User: What surface does this minibinder cover on its target, CB1 cannabinoid receptor-interacting protein 1 from Tetranychidae?

Target: MGESRNNFKITLTIRSANDNDIYFKRDGKRFDCEHTIKLLVEASYHFTITIKPSLPLQSVSVCGIGVSVTDLSQQETDGSKYTFSWSSTKINPSKKKDRTNVQLLFQFQDGLTLVLPLQVKFYRPEETDHLVWGSPLNHVEYNCMVKPGQTYVDIVKEIFR

Starting binder: MDYVTRQVKKYRGLIEELMAEIERAGKEELANRLAAIDEDLDDLSLEYFAARRAARGGPPPPREMRRFMRELEGIIRQYNQLARDFERSLRQ

Structure prediction before any mutation:
């Protein structure tokens, strides 16, 4: 039995299709997640996921909808790297004091499943001054583990940087 | 720039500065309270600018304007109380 996948690190980067910075804010314990990512409705986003050590990917879905994945793992010396795009079409702007869960579902070739639940506040296209009300988000780091016999990935710690 | 817009901009800056200080001091409960105040200000600002757009850039109707002023004053009071609580916590 291989032991190389008991602990690993995942780095998630999000960029707008227009290459604008993505922002986040602290929510503490008021919602399920400590931090909230700020996005626009009716916009396109590019995601990059880096996984160390390597973990071959089968598929990705966002909010239950499959997306095309590009494998860029050649750029990594001891890991995997993938990119995919998603559009926030058919999502309504967030209501007052509310958050939307955007779930990223990763299926790996060895049968492991990873769910990254993103807590998001969605803004209207004309609300760009409020979109940037927060801190720039360079990436999110996830410290992960898989117990023997387990088919899903546990997220031990998440860090917004 | 009108009064509500000026106050929102002012307190957004003050909240940002205070949050940095609270986090450096490790005062997690105060940081959570300040995050709630920040959310209230963000939501008030979104509602106010939506009302300004509905009024085509003019002032909102007087009844709405009184509500915005009351809510803004409440947020400012909460900020000031939290700032005092933080200063008190540093003397311990």
């Amino acid at each position: 039995m291989g032991e190389s996948r008991n602990n690993f690190k995942i780095t998630l980067t999000i960029r707008s299709a227009n290459d604008n910075d993505i922002y986040f804010k602290r929510d503490g314990k008021r919602f399920d997640c400590e931090h909230t990512i700020k996005l626009l409705v009716e916009a396109s986003y590019h995601f990059t996921i880096t996984i160390k050590p390597s973990l071959p990917l089968q598929s990705v879905s966002v909010c239950g909808i499959g997306v095309s994945v590009t494998d860029l793992s050649q750029q990594e010396t001891d890991g995997s790297k993938y990119t995919f795009s998603w559009s926030s079409t058919k999502i309504n702007p967030s209501k007052k004091k509310d958050r939307t869960n955007v779930q990223l579902l990763f299926q790996f070739q060895d049968g492991l499943t990873l769910v990254l639940p993103l807590q998001v506040k969605f803004y209207r296209p004309e609300e760009t001054d409020h979109l940037v009300w927060g801190s720039p988000l360079n990436h999110v780091e996830y410290n992960c583990m898989v117990k023997p016999g387990q088919t899903y990935v546990d997220i031990v710690k998440e860090i917004f940087r | 720039m009108d009064y509500v817009t000026r106050q929102v901009k002012k307190y957004r800056g003050l909240i940002e500065e205070l949050m940095a200080e609270i986090e450096r001091a490790g005062k997690e409960e105060l940081a959570n309270r300040l995050a709630a105040i920040d959310e209230d200000l963000d939501d008030l600002s979104l509602e106010y600018f939506a009302a300004r757009r509905a009024a085509r850039g003019g002032p909102p109707p007087p009844r709405e304007m009184r509500r915005f002023m009351r809510e803004l004053e409440g947020i400012i009071r909460q900020y000031n109380q939290l700032a005092r609580d933080f200063e008190r916590s540093l003397r311990q």

Model: It covers strands and loops rich in positive charge, including the target's K25, R26, R30, K96, K97, R99 and K121, and a neighboring patch formed by Y123, E127, H130 and W133. The binder's second helix makes most of the contacts. All structures and binding outcomes here are computed, not measured.

User: Do the binder substitutions N32D and E39D improve the interface?

Model: Yes, predicted binding improves greatly, making this the best design so far. On the second helix, D32 turns a hydrogen bond with the target's R26 into a salt bridge. The shorter D39 keeps its bridges to K25, R99 and K121 and adds one to R30. Both suit this positive surface, though the trial cannot separate their contributions.

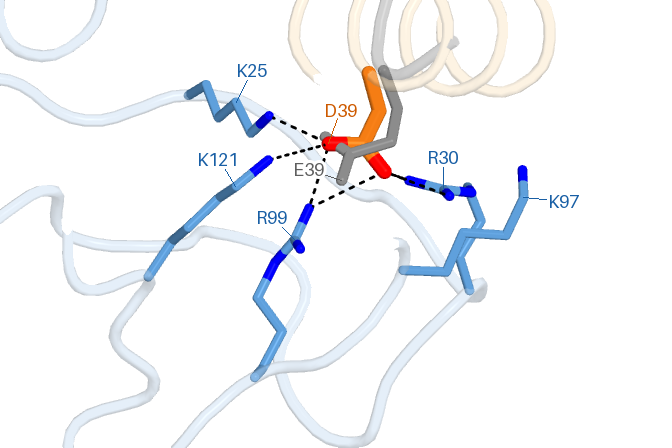
E39D beside the target's K25, R30, K97, R99 and K121, with the old side chain gray, the new one orange and target residues blue. In every panel, a dashed line is a polar contact in that particular model; the discussion ignores those that don't recur across predictions.

User: How does a variant with M19L and A36R compare with the best design so far?

Model: It fares worse; predicted binding drops. On the first helix, L19 only grazes the target's R26, where methionine rested against it. R36 still lies against the target's R30, but brings like charges together. Either could be responsible.

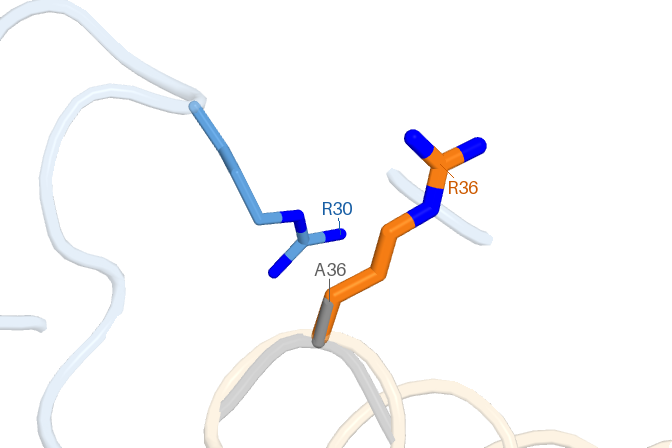
A36R beside the target's R30.

User: What is the consequence of A31L with L41F?

Model: Predicted binding is essentially unaltered, so neither is kept. The larger side chains lose their predecessors' contacts with the target's R26 and W133, respectively. The binder's D32 also trades its R26 salt bridge for contacts with K29, which may partly compensate.

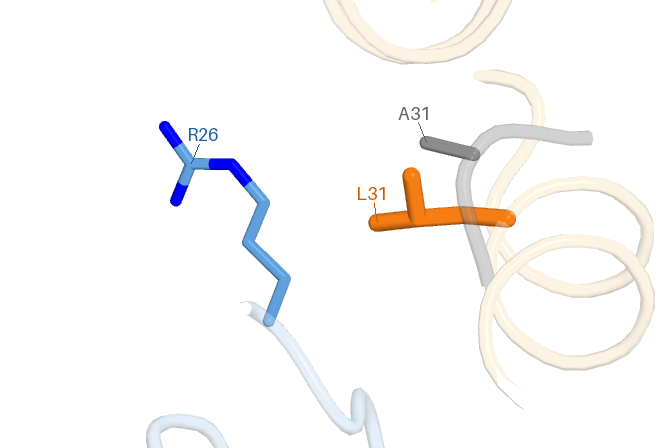
A31L beside the target's R26.

User: How would binding shift with D43N?

Model: It is expected to weaken. The binder's aspartate forms a salt bridge with the target's K121 and a hydrogen bond to the K97 backbone. Asparagine still touches K96, but loses the backbone bond and offers K121 only a hydrogen bond. The shapes are similar, so the charge probably matters.

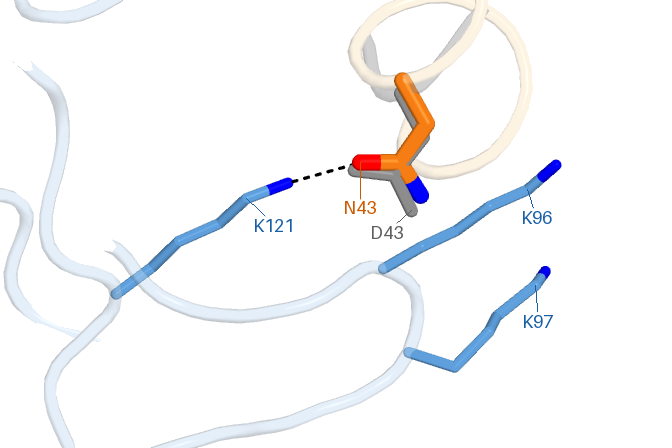
D43N among the target's K96, K97 and K121.

User: Does R53K with E71Y help, or is it a liability?

Model: It is a predicted liability. K53 preserves the salt bridge to the target's E126, while Y71, on the third helix, brushes K96 where glutamate had no lasting contact. These small differences do not clearly explain the loss.

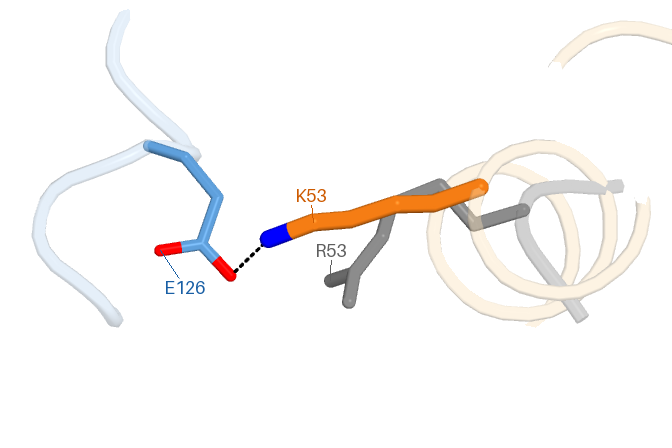
R53K beside the target's E126.

User: Does D38V sacrifice binding strength?

Model: Yes, predicted strength falls. The binder's aspartate accepts a hydrogen bond from the target's W133. Valine cannot do that and finds no stable contact in exchange, suggesting that this spot needs a polar partner.

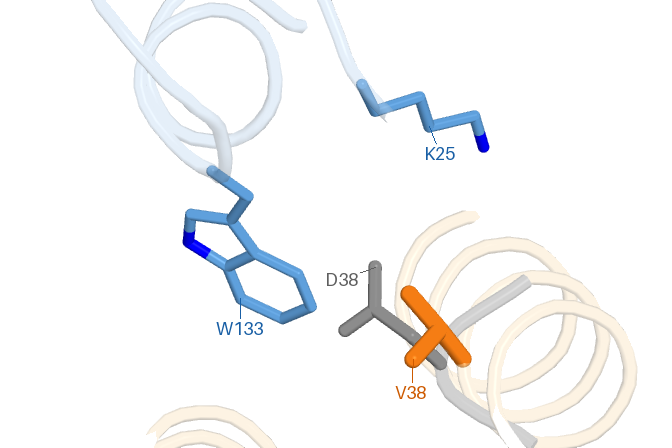
D38V near the target's K25 and W133.

User: Does L46H improve complementarity?

Model: No, predicted binding worsens sharply. Leucine nestles against the target's Y123, E127 and H130. Histidine gains a hydrogen bond to E127 but leaves Y123, and the binder's D39 and D42 lose their bridges to K121 as they find other lysines. A polar ring seems a poor substitute for hydrophobic packing.

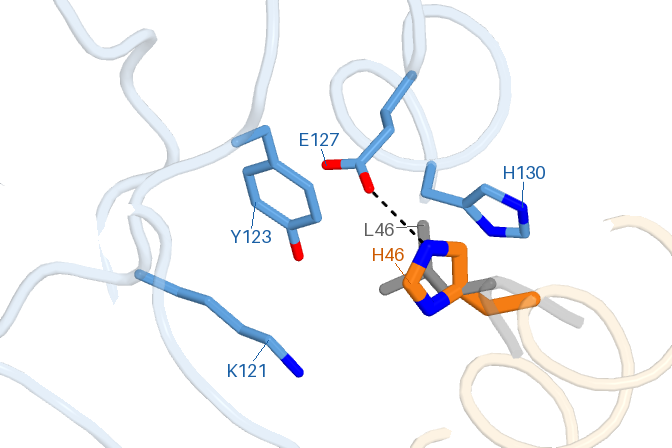
L46H among the target's K121, Y123, E127 and H130.

User: Is L46E better or worse than the best design so far?

Model: Far worse, by prediction. Glutamate touches the same three target residues as leucine, but places a negative charge near E127. Both polar replacements fare badly, which suggests a need for a nonpolar side chain here.

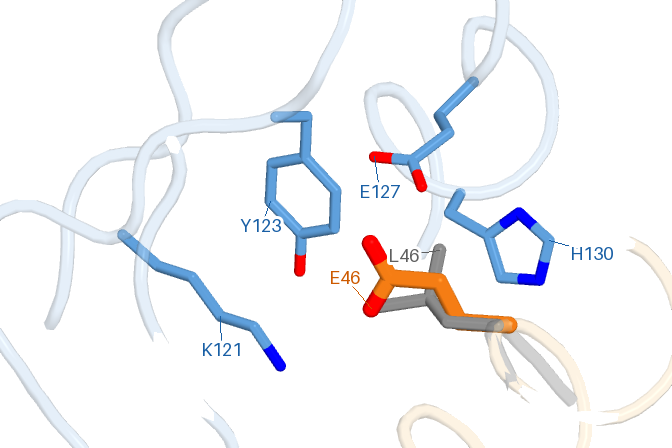
L46E among the target's K121, Y123, E127 and H130.

User: What do E28N and F49Y do together?

Model: They leave predicted binding about the same and are not carried forward. N28 gives up a salt bridge with the target's R26, while Y49 rests on H130 as phenylalanine did. R26 has other acidic partners on the binder, which may cushion the loss.

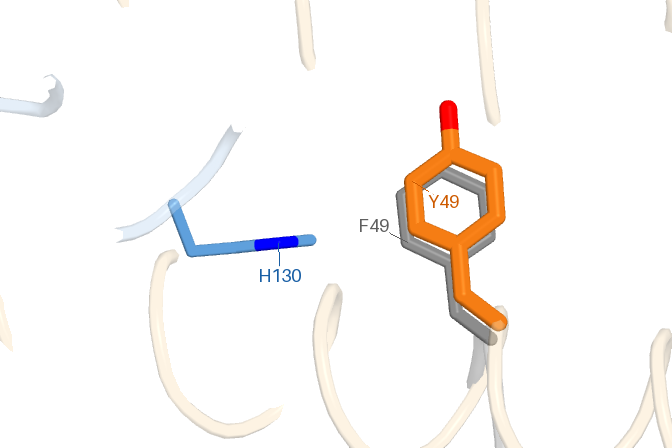
F49Y beside the target's H130.

User: How would binding respond to D42E?

Model: It is expected to strengthen, and this becomes the best design so far. Glutamate keeps the contacts with the target's K25, Y123 and W133, exchanges a K121 salt bridge for one with K38, and adds packing against Y123. The extra methylene probably supplies useful reach, even though the binder's D39 also lets go of K121.

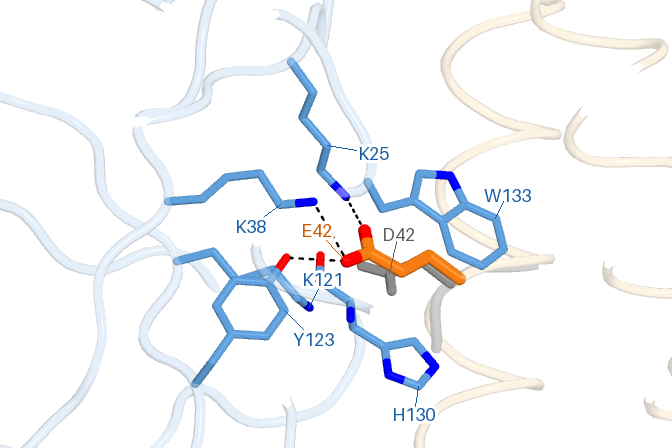
D42E among the target's K25, K38, K121, Y123, H130 and W133.

User: Is V8H with D43S a help or a liability?

Model: A large predicted liability. On the first helix, H8 loses most of valine's contact with the target's W133. S43 still touches K96, but bonds to neither K97 nor K121. That echoes D43N, although H8 may share the blame.

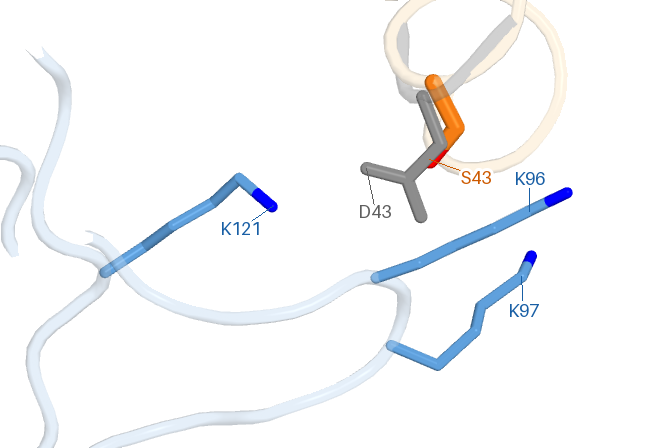
D43S among the target's K96, K97 and K121.

User: Do A31D and S45N cost binding strength?

Model: Yes, predicted binding is weaker. D31 turns a glancing contact with the target's R26 into a salt bridge, but the binder's D32 loses its own, so one bridge may merely displace another. N45 reproduces serine's contacts with H130 and W133. Neither substitution's effect is isolated.

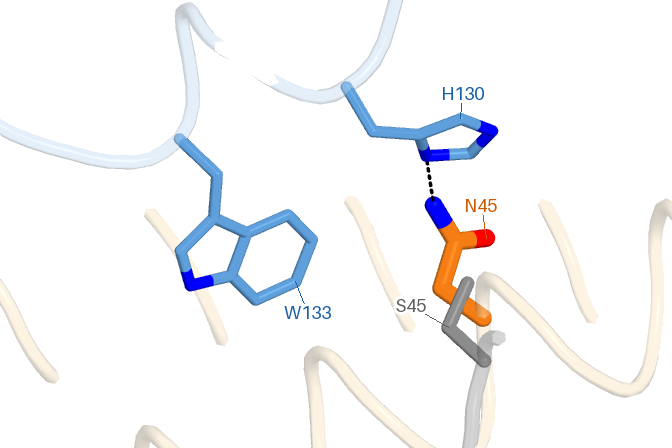
S45N beside the target's H130 and W133.

User: Does L41P improve the fit?

Model: No, predicted binding worsens. Contact between this position and the target's W133 disappears, the binder shifts, and its R12 loses a hydrogen bond to the V132 backbone. The variant carrying L41F also lost that W133 contact without a net penalty, so proline's distortion of the helix is the likelier cause.

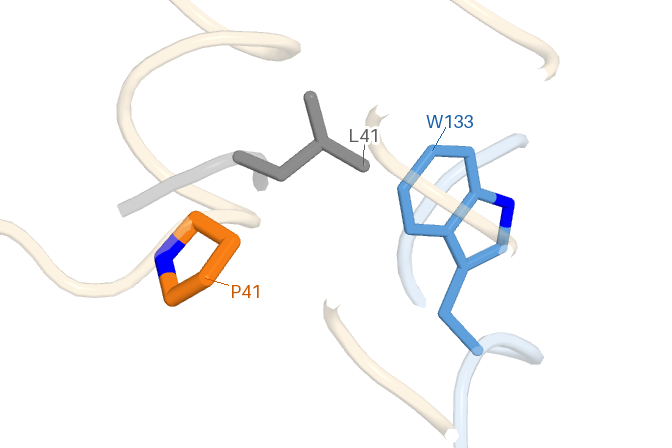
L41P beside the target's W133.

User: Would D43Y with E47W bind better or worse?

Model: Much worse, according to the prediction. Y43 touches the target's K96 but loses the bonds to K97 and K121, and W47 gives up a salt bridge with K96. The binder's D39 and E42 pick up K121, yet aromatic rings appear ill suited to replacing acids among these lysines.

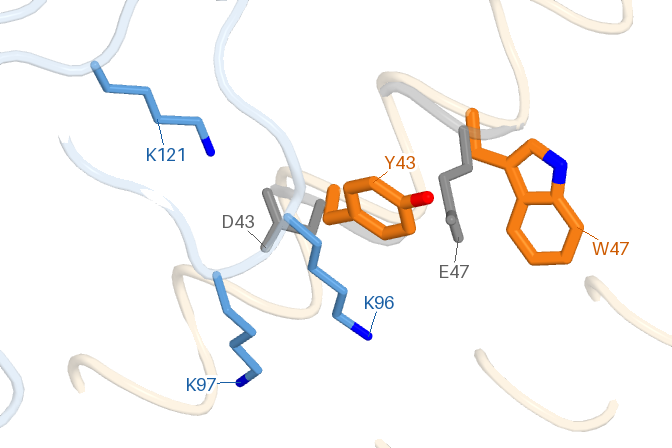
D43Y and E47W near the target's K96, K97 and K121.

User: What follows from I22L with S45H?

Model: Predicted binding hardly changes, so neither is kept. The binder's position 22 has no sustained target contact with either side chain. H45 keeps the hydrogen bond to the target's H130 and packs against it instead of W133, apparently an even trade.

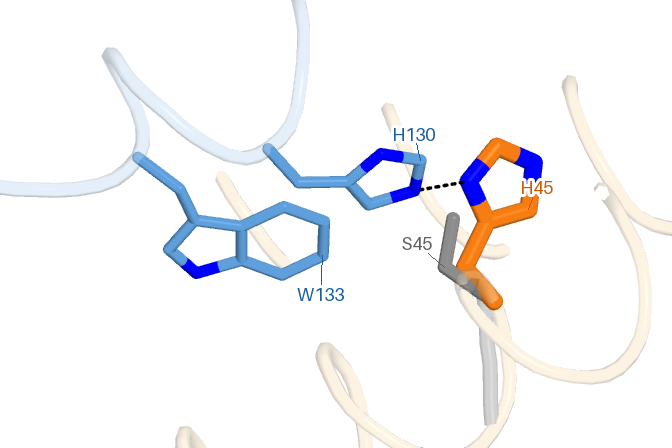
S45H beside the target's H130 and W133.

User: How would binding shift with A31G and E47K?

Model: It is expected to weaken greatly. Where alanine only brushed the target's R26, G31 forms a backbone hydrogen bond to it, but glycine may loosen the helix. K47 loses the salt bridge to the target's K96 and puts positive charge near a positive loop. Both could contribute.

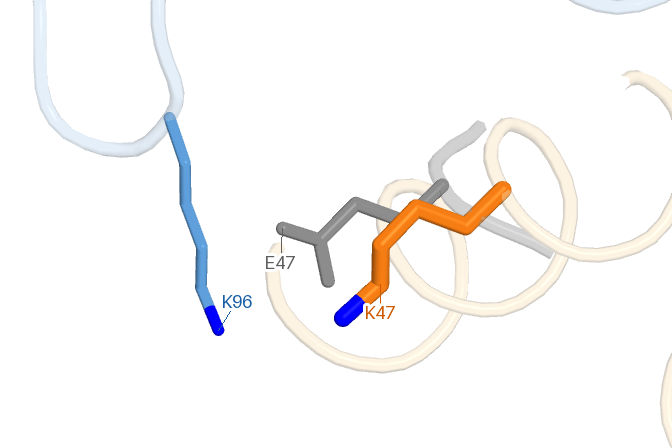
E47K near the target's K96.

User: Which design is best overall, and what does this target want?

Model: The best carries N32D, E39D and D42E, and is predicted to bind far better than the start.

Final binder: MDYVTRQVKKYRGLIEELMAEIERAGKEELADRLAAIDDDLEDLSLEYFAARRAARGGPPPPREMRRFMRELEGIIRQYNQLARDFERSLRQ

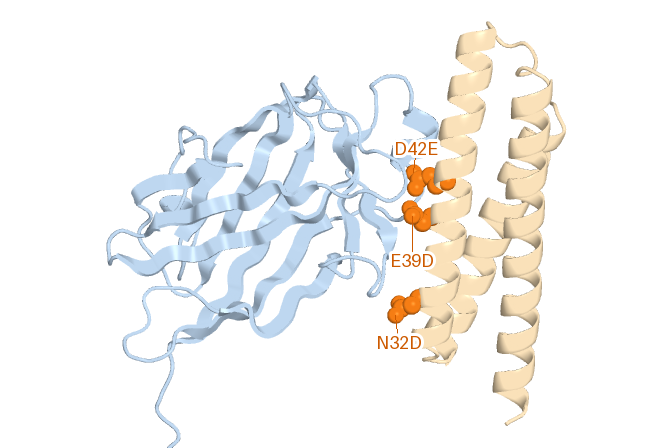
The final complex, with the target pale blue, the binder pale orange and side chains that differ from the start as orange spheres.

The predictions favor an acidic second helix facing the target's lysines and arginines. The binder's D32 pairs with R26, D39 with K25, R30 and R99, and the longer E42 with K25 and K38. D43 bridges to K121 and E47 to K96, although the evidence for positions 32, 39 and 47 comes only from paired substitutions.

On the neighboring patch, they favor nonpolar leucine at binder position 46, against the target's Y123, E127 and H130, and a hydrogen bond acceptor at 38 for W133. Positions 45 and 49 appear more tolerant. The predictions disfavor polar side chains at 46, removing the charge at 43, proline at 41 and, less certainly, positive charges at 36 or 47.